Antibody Fv variants against a PRC-barrel protein

The target was a PRC-barrel domain-containing protein from the TACK group.

Target sequence: MARKISELYEMQVYTSDGQYLGITEDFVFDDVEGKLAALVVSTGRRGEKRTIPYDAVKACKDIYIVQV

Starting Fv, with heavy (HC) and light (LC) chains each numbered sequentially: VH: QVQLQQSGPRLVRPSQTLSLTCAISGDSVSRRLIIWSWIRQSPSRGLEWLGRTYYKSSWINDYAVSVKSRITVNPDTSRNQFTLQLNSVTPEDTALYYCARSPKPTKPGGADDFDYWGQGTLVTVSS VL: QSALTQPASVSGSPGQSITISCTGTSSDINPDGGFNWYQQHPDKAPKVLLYEDSKRESGVSSRFSGSKSGNTASLTISGLQAEDQADYHCSSATKNGQVVFGGGTKLTVL

Backbone model:
């Protein structure tokens, strides 16, 4: 089922073992392969970020689940 | 380098609408993960949050329960500003009004923390 | 009255440490909301000192520290200086998503 990327901003991100990481801020798109390469997660209120390779994503429904 | 510059009338008659503008430089009113708020201060009530606007897929507004029936906060992307309108004012609305910015909390339910404030506008409601 | 209760005033001498409390009601305050602290000098806008209970804003002296226990947040100012004389406000969120402020604490440096 396809979703607009605009629907994926500001989604909560958890690890597969239940640790809260933050909210989605941005995405890295691979324009050669035509796919999302990474998820940029805002982990704090003063510009703290974590970039997670998209192949670490286990699920994306109402929240992101990542295995890191 | 973010600056918030307020403007608007300083005297408003009872039953009229209080209108204030907050012009933003060094940031964008439509920036994701940023919240724009109005807060007022009076000797009797101290600091009082009035409401906020922010962009997430669409513009979202949240208002303080105490003024919810009378308040509107409007973003203006073309002028990079946001406005307060407070209808049907009474002398109890006399206060020093501030606009403020907050980064959006990363945790659900987190409290806004206002990292930039406008210079303040003292608004007197009097006949 | 405010959902956050602060003492109206505190005082201390230069070099001392003082603590300002901020107590929320468990029925109103979101326990996950965190507490923010602002300093306000006369005729100036408030300035954020601490956010998320204990995190210092960039440029704020390490003499300012914060902690939280249950529904009570504490701001501690060590090595008190004359310029610390100001009003101090705590803030948090209600379970309904409202932003609330304490009544403020006037700090006098003797």
């Amino acid at each position: 089922m396809a979703r607009k990327i605009s629907e994926l901003y500001e989604m909560q991100v958890y690890t597969s073992d239940g640790q809260y990481l933050g909210i989605t801020e941005d995405f890295v798109f691979d324009d050669v392969e035509g796919k999302l390469a990474a998820l940029v997660v805002s982990t704090g209120r003063r510009g703290e970020k974590r970039t997670i390779p998209y192949d670490a994503v286990k699920a994306c429904k109402d929240i992101y689940i990542v295995q890191v | 380098q973010v600056q918030l510059q307020q403007s608007g009338p300083r005297l408003v008659r009872p039953s009229q609408t209080l209108s204030l503008t907050c012009a933003i430089s060094g940031d964008s009113v439509s920036r994701r993960l940023i919240i724009w708020s109005w807060i007022r201060q009076s000797p009797s009530r101290g600091l009082e949050w009035l409401g906020r606007t922010y962009y997430k897929s669409s513009w979202i507004n949240d208002y303080a329960v105490s003024v919810k029936s009378r308040i509107t906060v409007n973003p203006d992307t073309s002028r990079n500003q946001f406005t307060l309108q407070l209808n049907s004012v009474t002398p109890e609305d006399t206060a020093l009004y501030y606009c403020a910015r907050s980064p959006k909390p990363t945790k659900p339910g987190g409290a806004d923390d206002f990292d930039y404030w406008g210079q303040g506008t003292l608004v007197t409601v009097s006949s | 009255q405010s959902a956050l209760t602060q003492p109206a005033s505190v005082s201390g001498s230069p070099g001392q440490s003082i603590t300002i409390s901020c107590t929320g009601t468990s029925s109103d305050i979101n326990p996950d909301g965190g507490f923010n602290w602002y300093q306000q000098h006369p005729d100036k806008a408030p300035k954020v000192l601490l956010y998320e209970d204990s995190k210092r804003e960039s440029g704020v002296s390490s003499r300012f520290s914060g902690s939280k226990s249950g529904n009570t947040a504490s701001l501690t100012i060590s090595g008190l200086q004359a310029e610390d004389q100001a009003d101090y406000h705590c803030s948090s969120a209600t379970k309904n998503g409202q932003v609330v402020f304490g009544g403020g604490t006037k700090l006098t440096v003797l």

Every structure and every change in binding described here came from computation, not measurement.

The first variant, HC Leu33→Gly, was a far poorer predicted binder than the starting design, which remained the reference (the best design so far). This CDR-H1 leucine had rested against target Glu10, Ile23 and Glu25, and with glycine the Fv could not be placed reliably. Removing the side chain probably left a gap and loosened the loop.

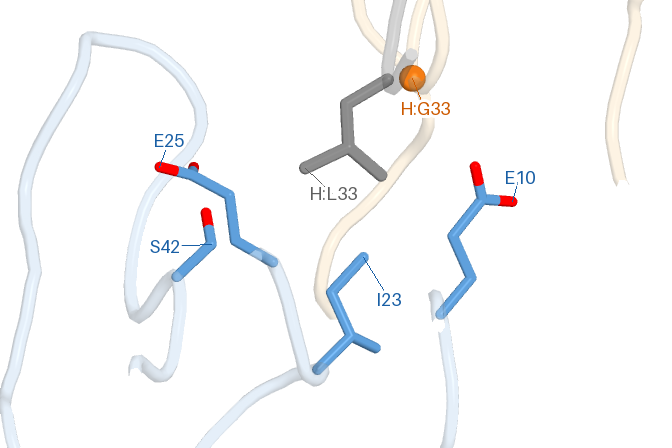
HC Leu33→Gly near target Glu10, Ile23, Glu25 and Ser42, with the old side chain gray, the new one orange and target residues blue. Throughout, dashed lines are the polar contacts of just the one model drawn; the text counts only contacts that most of the models share.

HC Arg31→Lys was predicted to be neutral and was not kept. Neither side chain made a lasting contact with the target from this CDR-H1 position, and the positive charge was preserved. LC Tyr51 picked up packing against target Arg45, to no evident benefit.

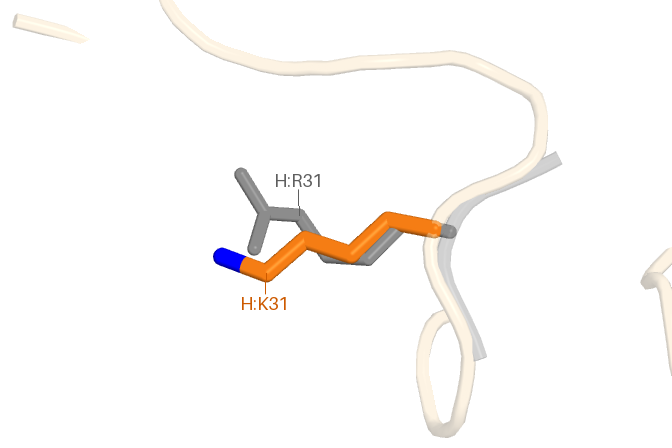
HC Arg31→Lys, with no target residue near enough to draw.

HC Asp115→Ser performed about as well as the reference in silico and was also set aside. Both residues only grazed target Arg46 from CDR-H3, so the aspartate's charge apparently contributed little there. LC Tyr51 again gained contact with target Arg45.

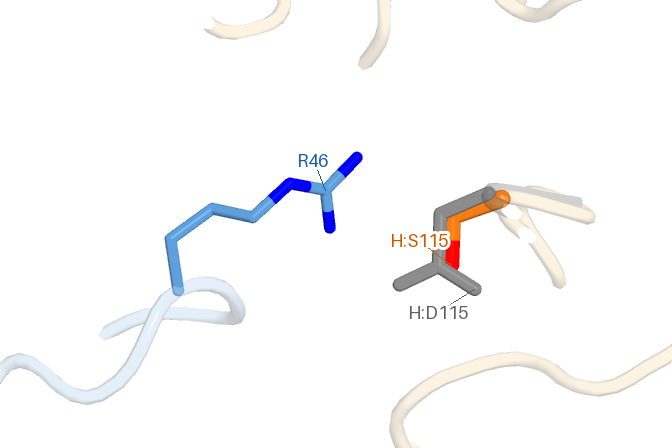
HC Asp115→Ser beside target Arg46.

HC Pro103→Trp was predicted to bind more weakly. The CDR-H3 proline had lain against target Arg45, whereas tryptophan reached Arg46 as well. HC Asp113 gained packing with target Arg45, and HC Asp115 gained packing and a salt bridge with Arg46. However, target Arg45 lost its contact with HC Pro105 and its backbone hydrogen bond with HC Ala111, while LC Tyr51 came away from target Arg46. The bulky ring seemed to disrupt an arrangement worth more than the contacts it added.

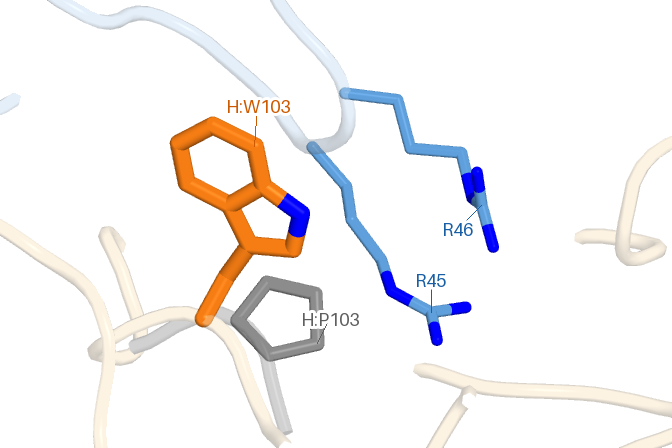
HC Pro103→Trp with target Arg45 and Arg46.

In CDR-H2, HC Lys56→Arg was inferior by the score. Lysine had packed against target Glu10, and arginine kept that contact while adding a salt bridge. The contacts did not explain the decline, a reminder that a new ion pair need not improve a design.

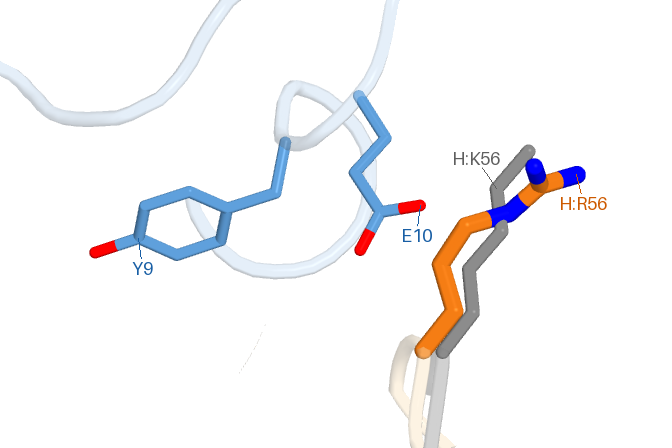
HC Lys56→Arg near target Tyr9 and Glu10.

HC Lys104→Asn was predicted to be strongly deleterious. The CDR-H3 lysine had both leaned on target Glu10 and paired with its charge, and the variant gave no dependable model of the complex. Asparagine, shorter and uncharged, probably could supply neither interaction.

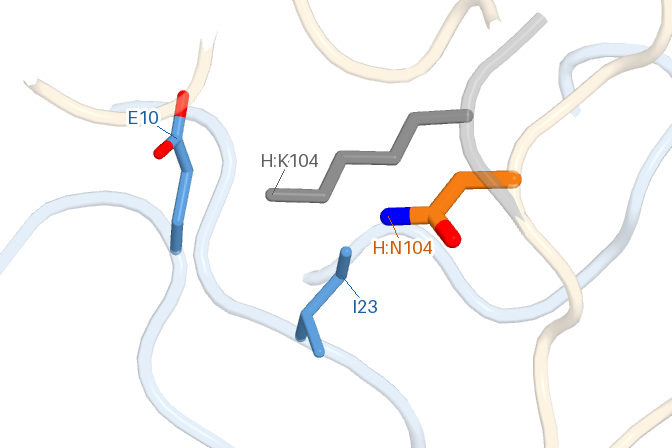
HC Lys104→Asn with target Glu10 and Ile23.

The framework mutation LC Tyr51→Asn underperformed by a wide margin in silico. Tyrosine had packed against target Arg46, and without it the binding geometry became uncertain. An aromatic ring offers arginine a broad surface to lie on, which a small amide was unlikely to replace.

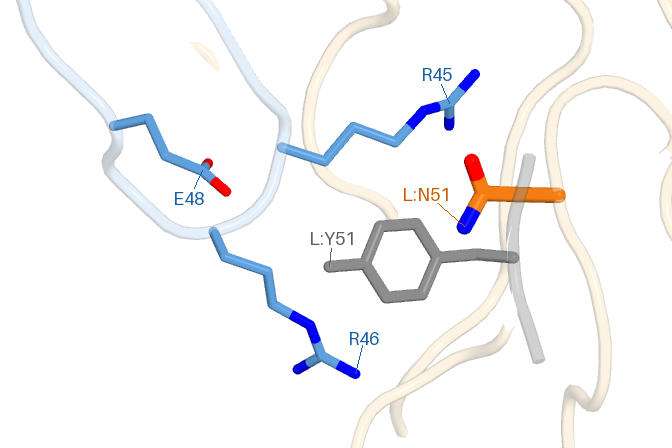
LC Tyr51→Asn near target Arg45, Arg46 and Glu48.

HC Lys104→Leu yielded a much poorer predicted binder, with no well-defined position on the target. Leucine retained hydrocarbon bulk but could not reproduce lysine's salt bridge to target Glu10. Taken with the asparagine result, this suggested that the reference relied on reach, positive charge or both at this site.

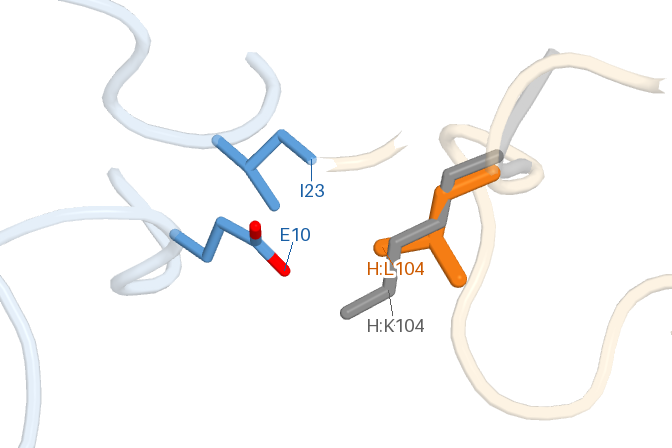
HC Lys104→Leu laid onto the earlier design's pose, with target Glu10 and Ile23.

HC Ala111→Gln was predicted to be deleterious. The backbone hydrogen bond from this CDR-H3 position to target Arg45 survived, and HC Asp113 gained packing against the same arginine, so the contacts offered no clear cause. The longer polar side chain, which added no interaction of its own, may have suited the loop less well.

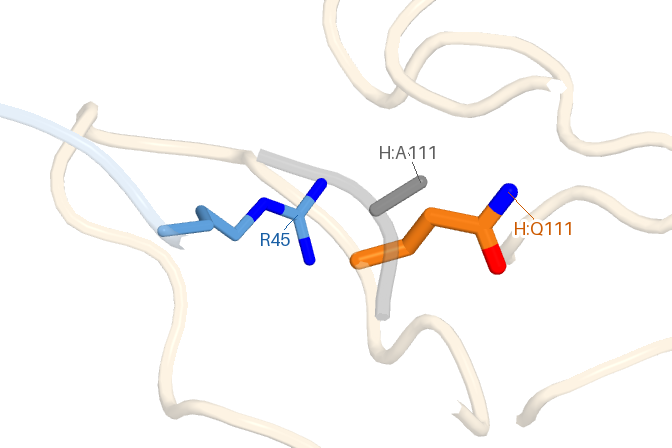
HC Ala111→Gln beside target Arg45.

With HC Leu33→Lys, the Fv was predicted to bind far more weakly. Leucine's packing against target Glu10, Ile23 and Glu25 gave way to a complex that could not be modelled with confidence. Although the glutamates might seem to invite a positive charge, the glycine and lysine variants together pointed to a need for nonpolar bulk, perhaps to cover target Ile23.

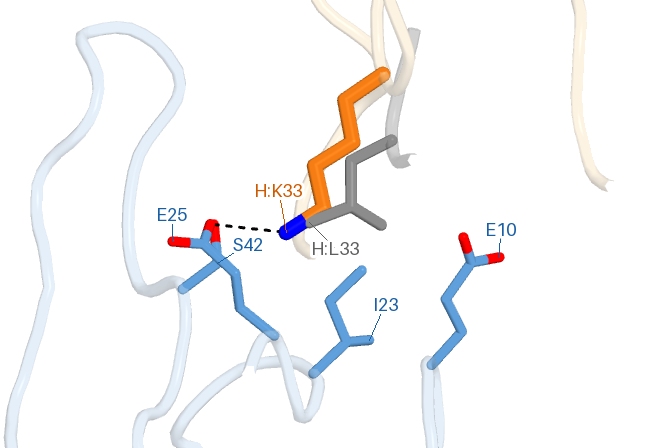
HC Leu33→Lys among target Glu10, Ile23, Glu25 and Ser42.

HC Pro105→Glu underperformed the reference in silico. Proline had packed against target Arg45, but glutamate only brushed it and formed no salt bridge. Neighboring HC Lys104 also lost its packing against target Glu10, suggesting that the rigid proline had helped hold CDR-H3 in shape.

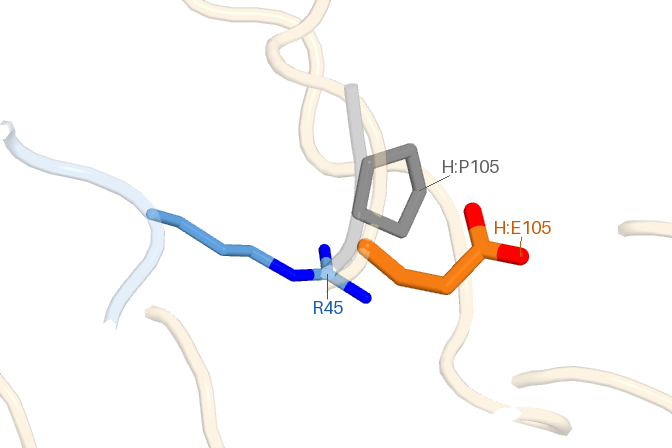
HC Pro105→Glu next to target Arg45.

HC Ser57→Thr left predicted binding about unchanged and was not carried forward. Threonine's extra methyl group turned a glancing CDR-H2 contact with target Ser6 into packing, apparently too small an addition to matter.

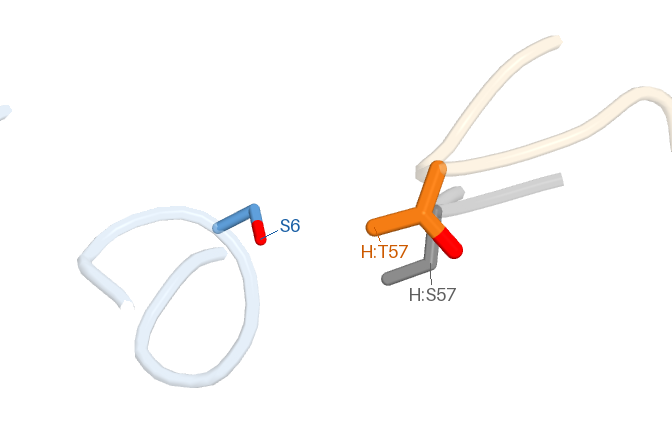
HC Ser57→Thr beside target Ser6.

HC Asp112→Glu was predicted to bind more tightly and became the new reference. Both acids made only marginal contact with target Arg45 from CDR-H3, so the contacts did not account for the gain. One possibility was that the extra methylene placed the negative charge more favorably near that arginine.

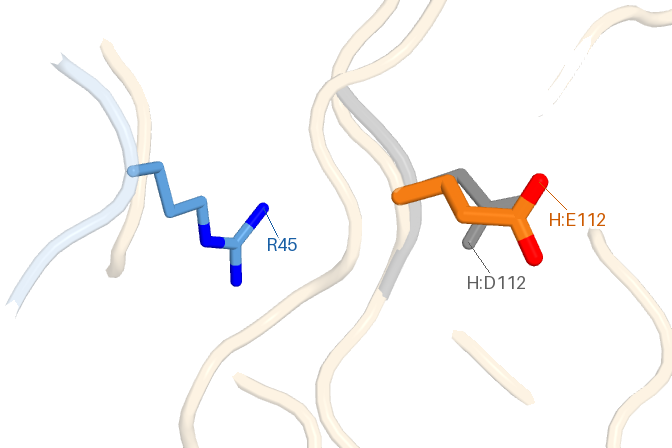
HC Asp112→Glu near target Arg45.

On this background, LC Gly97→Lys was predicted to be neutral and was not retained. The CDR-L3 position had no persistent contact with the target before or after, which probably explained its tolerance of added size and charge.

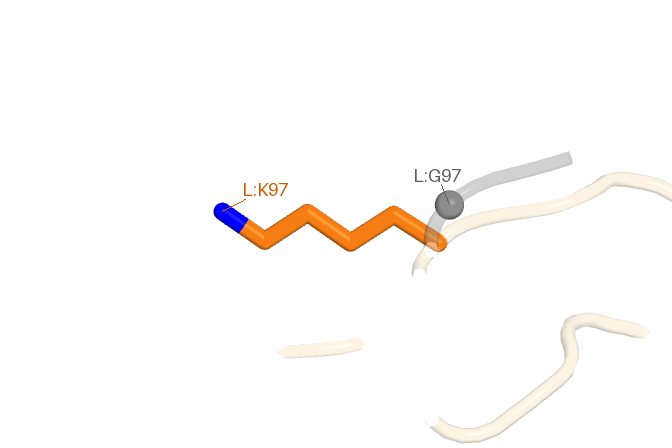
LC Gly97→Lys, with no target residue within drawing range.

HC Ala111→Pro was markedly inferior by the score. Alanine had made a backbone hydrogen bond to target Arg45, whereas the proline variant had no trustworthy bound arrangement. Proline restricts backbone angles and lacks an amide hydrogen, either of which could have upset the loop. Like the glutamine result, this fitted a position suited to a small residue with an ordinary backbone.

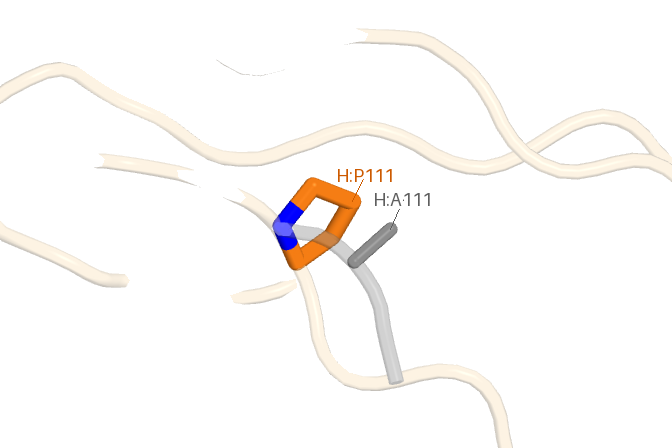
HC Ala111→Pro, with no target residue close enough to show.

HC Asp113→Glu was a far poorer predicted binder. The CDR-H3 aspartate had formed salt bridges with target Arg45 and Arg46, and after the mutation the Fv's placement was uncertain. Since the charge was unchanged, the added length probably spoiled a precise fit. The same substitution had helped at the adjacent position, where the side chain was only loosely engaged.

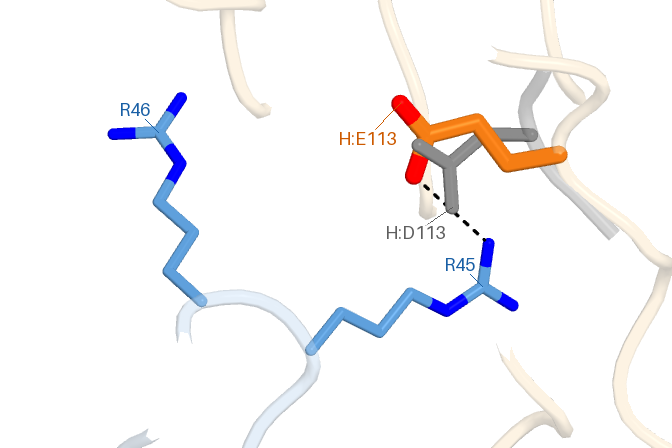
HC Asp113→Glu with target Arg45 and Arg46.

Weaker binding was predicted for HC Thr106→Gln. In CDR-H3, threonine had made a backbone hydrogen bond to target Tyr20 and nestled against Ser42, Thr43 and Gly44. Glutamine kept the backbone bond and the Gly44 contact, and added a hydrogen bond to Ser42, but lost the packing against Ser42 and Thr43. HC Pro108 also parted from target Tyr20. The compact, branched side chain seemed the better fit for this surface.

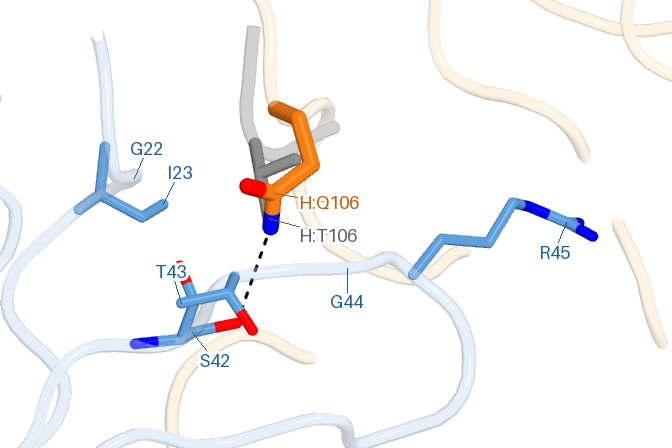
HC Thr106→Gln near target Gly22, Ile23 and Ser42 through Arg45.

HC Tyr54→Arg greatly outperformed the reference in silico and replaced it. The CDR-H2 tyrosine had made no stable contact with the target, whereas arginine formed a salt bridge with target Glu10. HC Lys56 gained packing against target Tyr9, while HC Lys104 gave up its salt bridge to Glu10 but still lay against it. Arginine's long reach and flat guanidinium group may have made it a better-placed partner for that carboxylate.

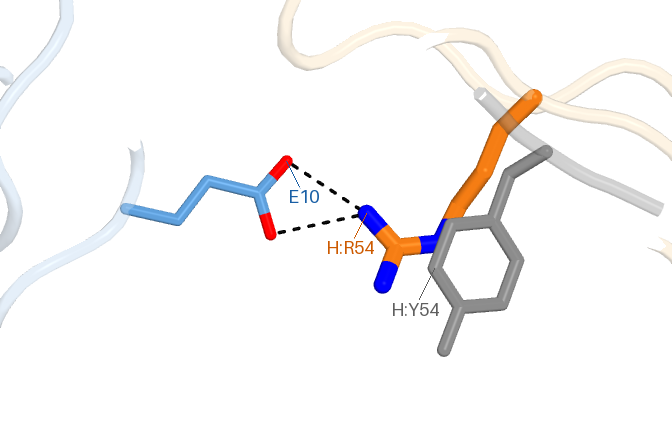
HC Tyr54→Arg beside target Glu10.

The best design overall carried HC Tyr54→Arg + HC Asp112→Glu. It was a far better predicted binder than the start, and its interface was modelled with confidence.

Final sequence: VH: QVQLQQSGPRLVRPSQTLSLTCAISGDSVSRRLIIWSWIRQSPSRGLEWLGRTRYKSSWINDYAVSVKSRITVNPDTSRNQFTLQLNSVTPEDTALYYCARSPKPTKPGGAEDFDYWGQGTLVTVSS VL: QSALTQPASVSGSPGQSITISCTGTSSDINPDGGFNWYQQHPDKAPKVLLYEDSKRESGVSSRFSGSKSGNTASLTISGLQAEDQADYHCSSATKNGQVVFGGGTKLTVL

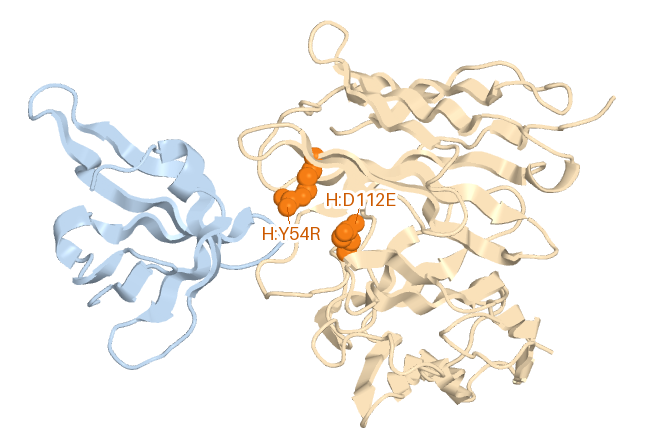
The whole final complex, with the target pale blue, the binder pale orange and the side chains that differ from the start as orange spheres.

The predictions favored a binder that complemented two oppositely charged regions of this target. Around target Glu10, they preferred arginine at HC 54 for the salt bridge, supported by lysines at HC 56 and 104, although those lysines were varied only before Arg54 was present. Nonpolar HC Leu33 covered target Glu10, Ile23 and Glu25, and neither glycine nor lysine could stand in for it.

Around target Arg45 and Arg46, the predictions favored the short acid at HC 113, the longer acid at HC 112, an aromatic ring at LC 51, prolines at HC 103 and 105, and a small alanine at HC 111. LC Glu52 and LC Glu57 also formed salt bridges with target Arg45 and Arg46, respectively, but were never varied. Compact HC Thr106 was preferred against target Ser42 through Gly44.

The changes to avoid, by these predictions, were stripping away well-packed side chains, enlarging closely fitted ones, and adding or removing proline at the CDR-H3 positions tested. Extra contacts alone were a poor guide, and the largest predicted gain came from giving a previously unengaged position a charge complementary to the nearby target residue.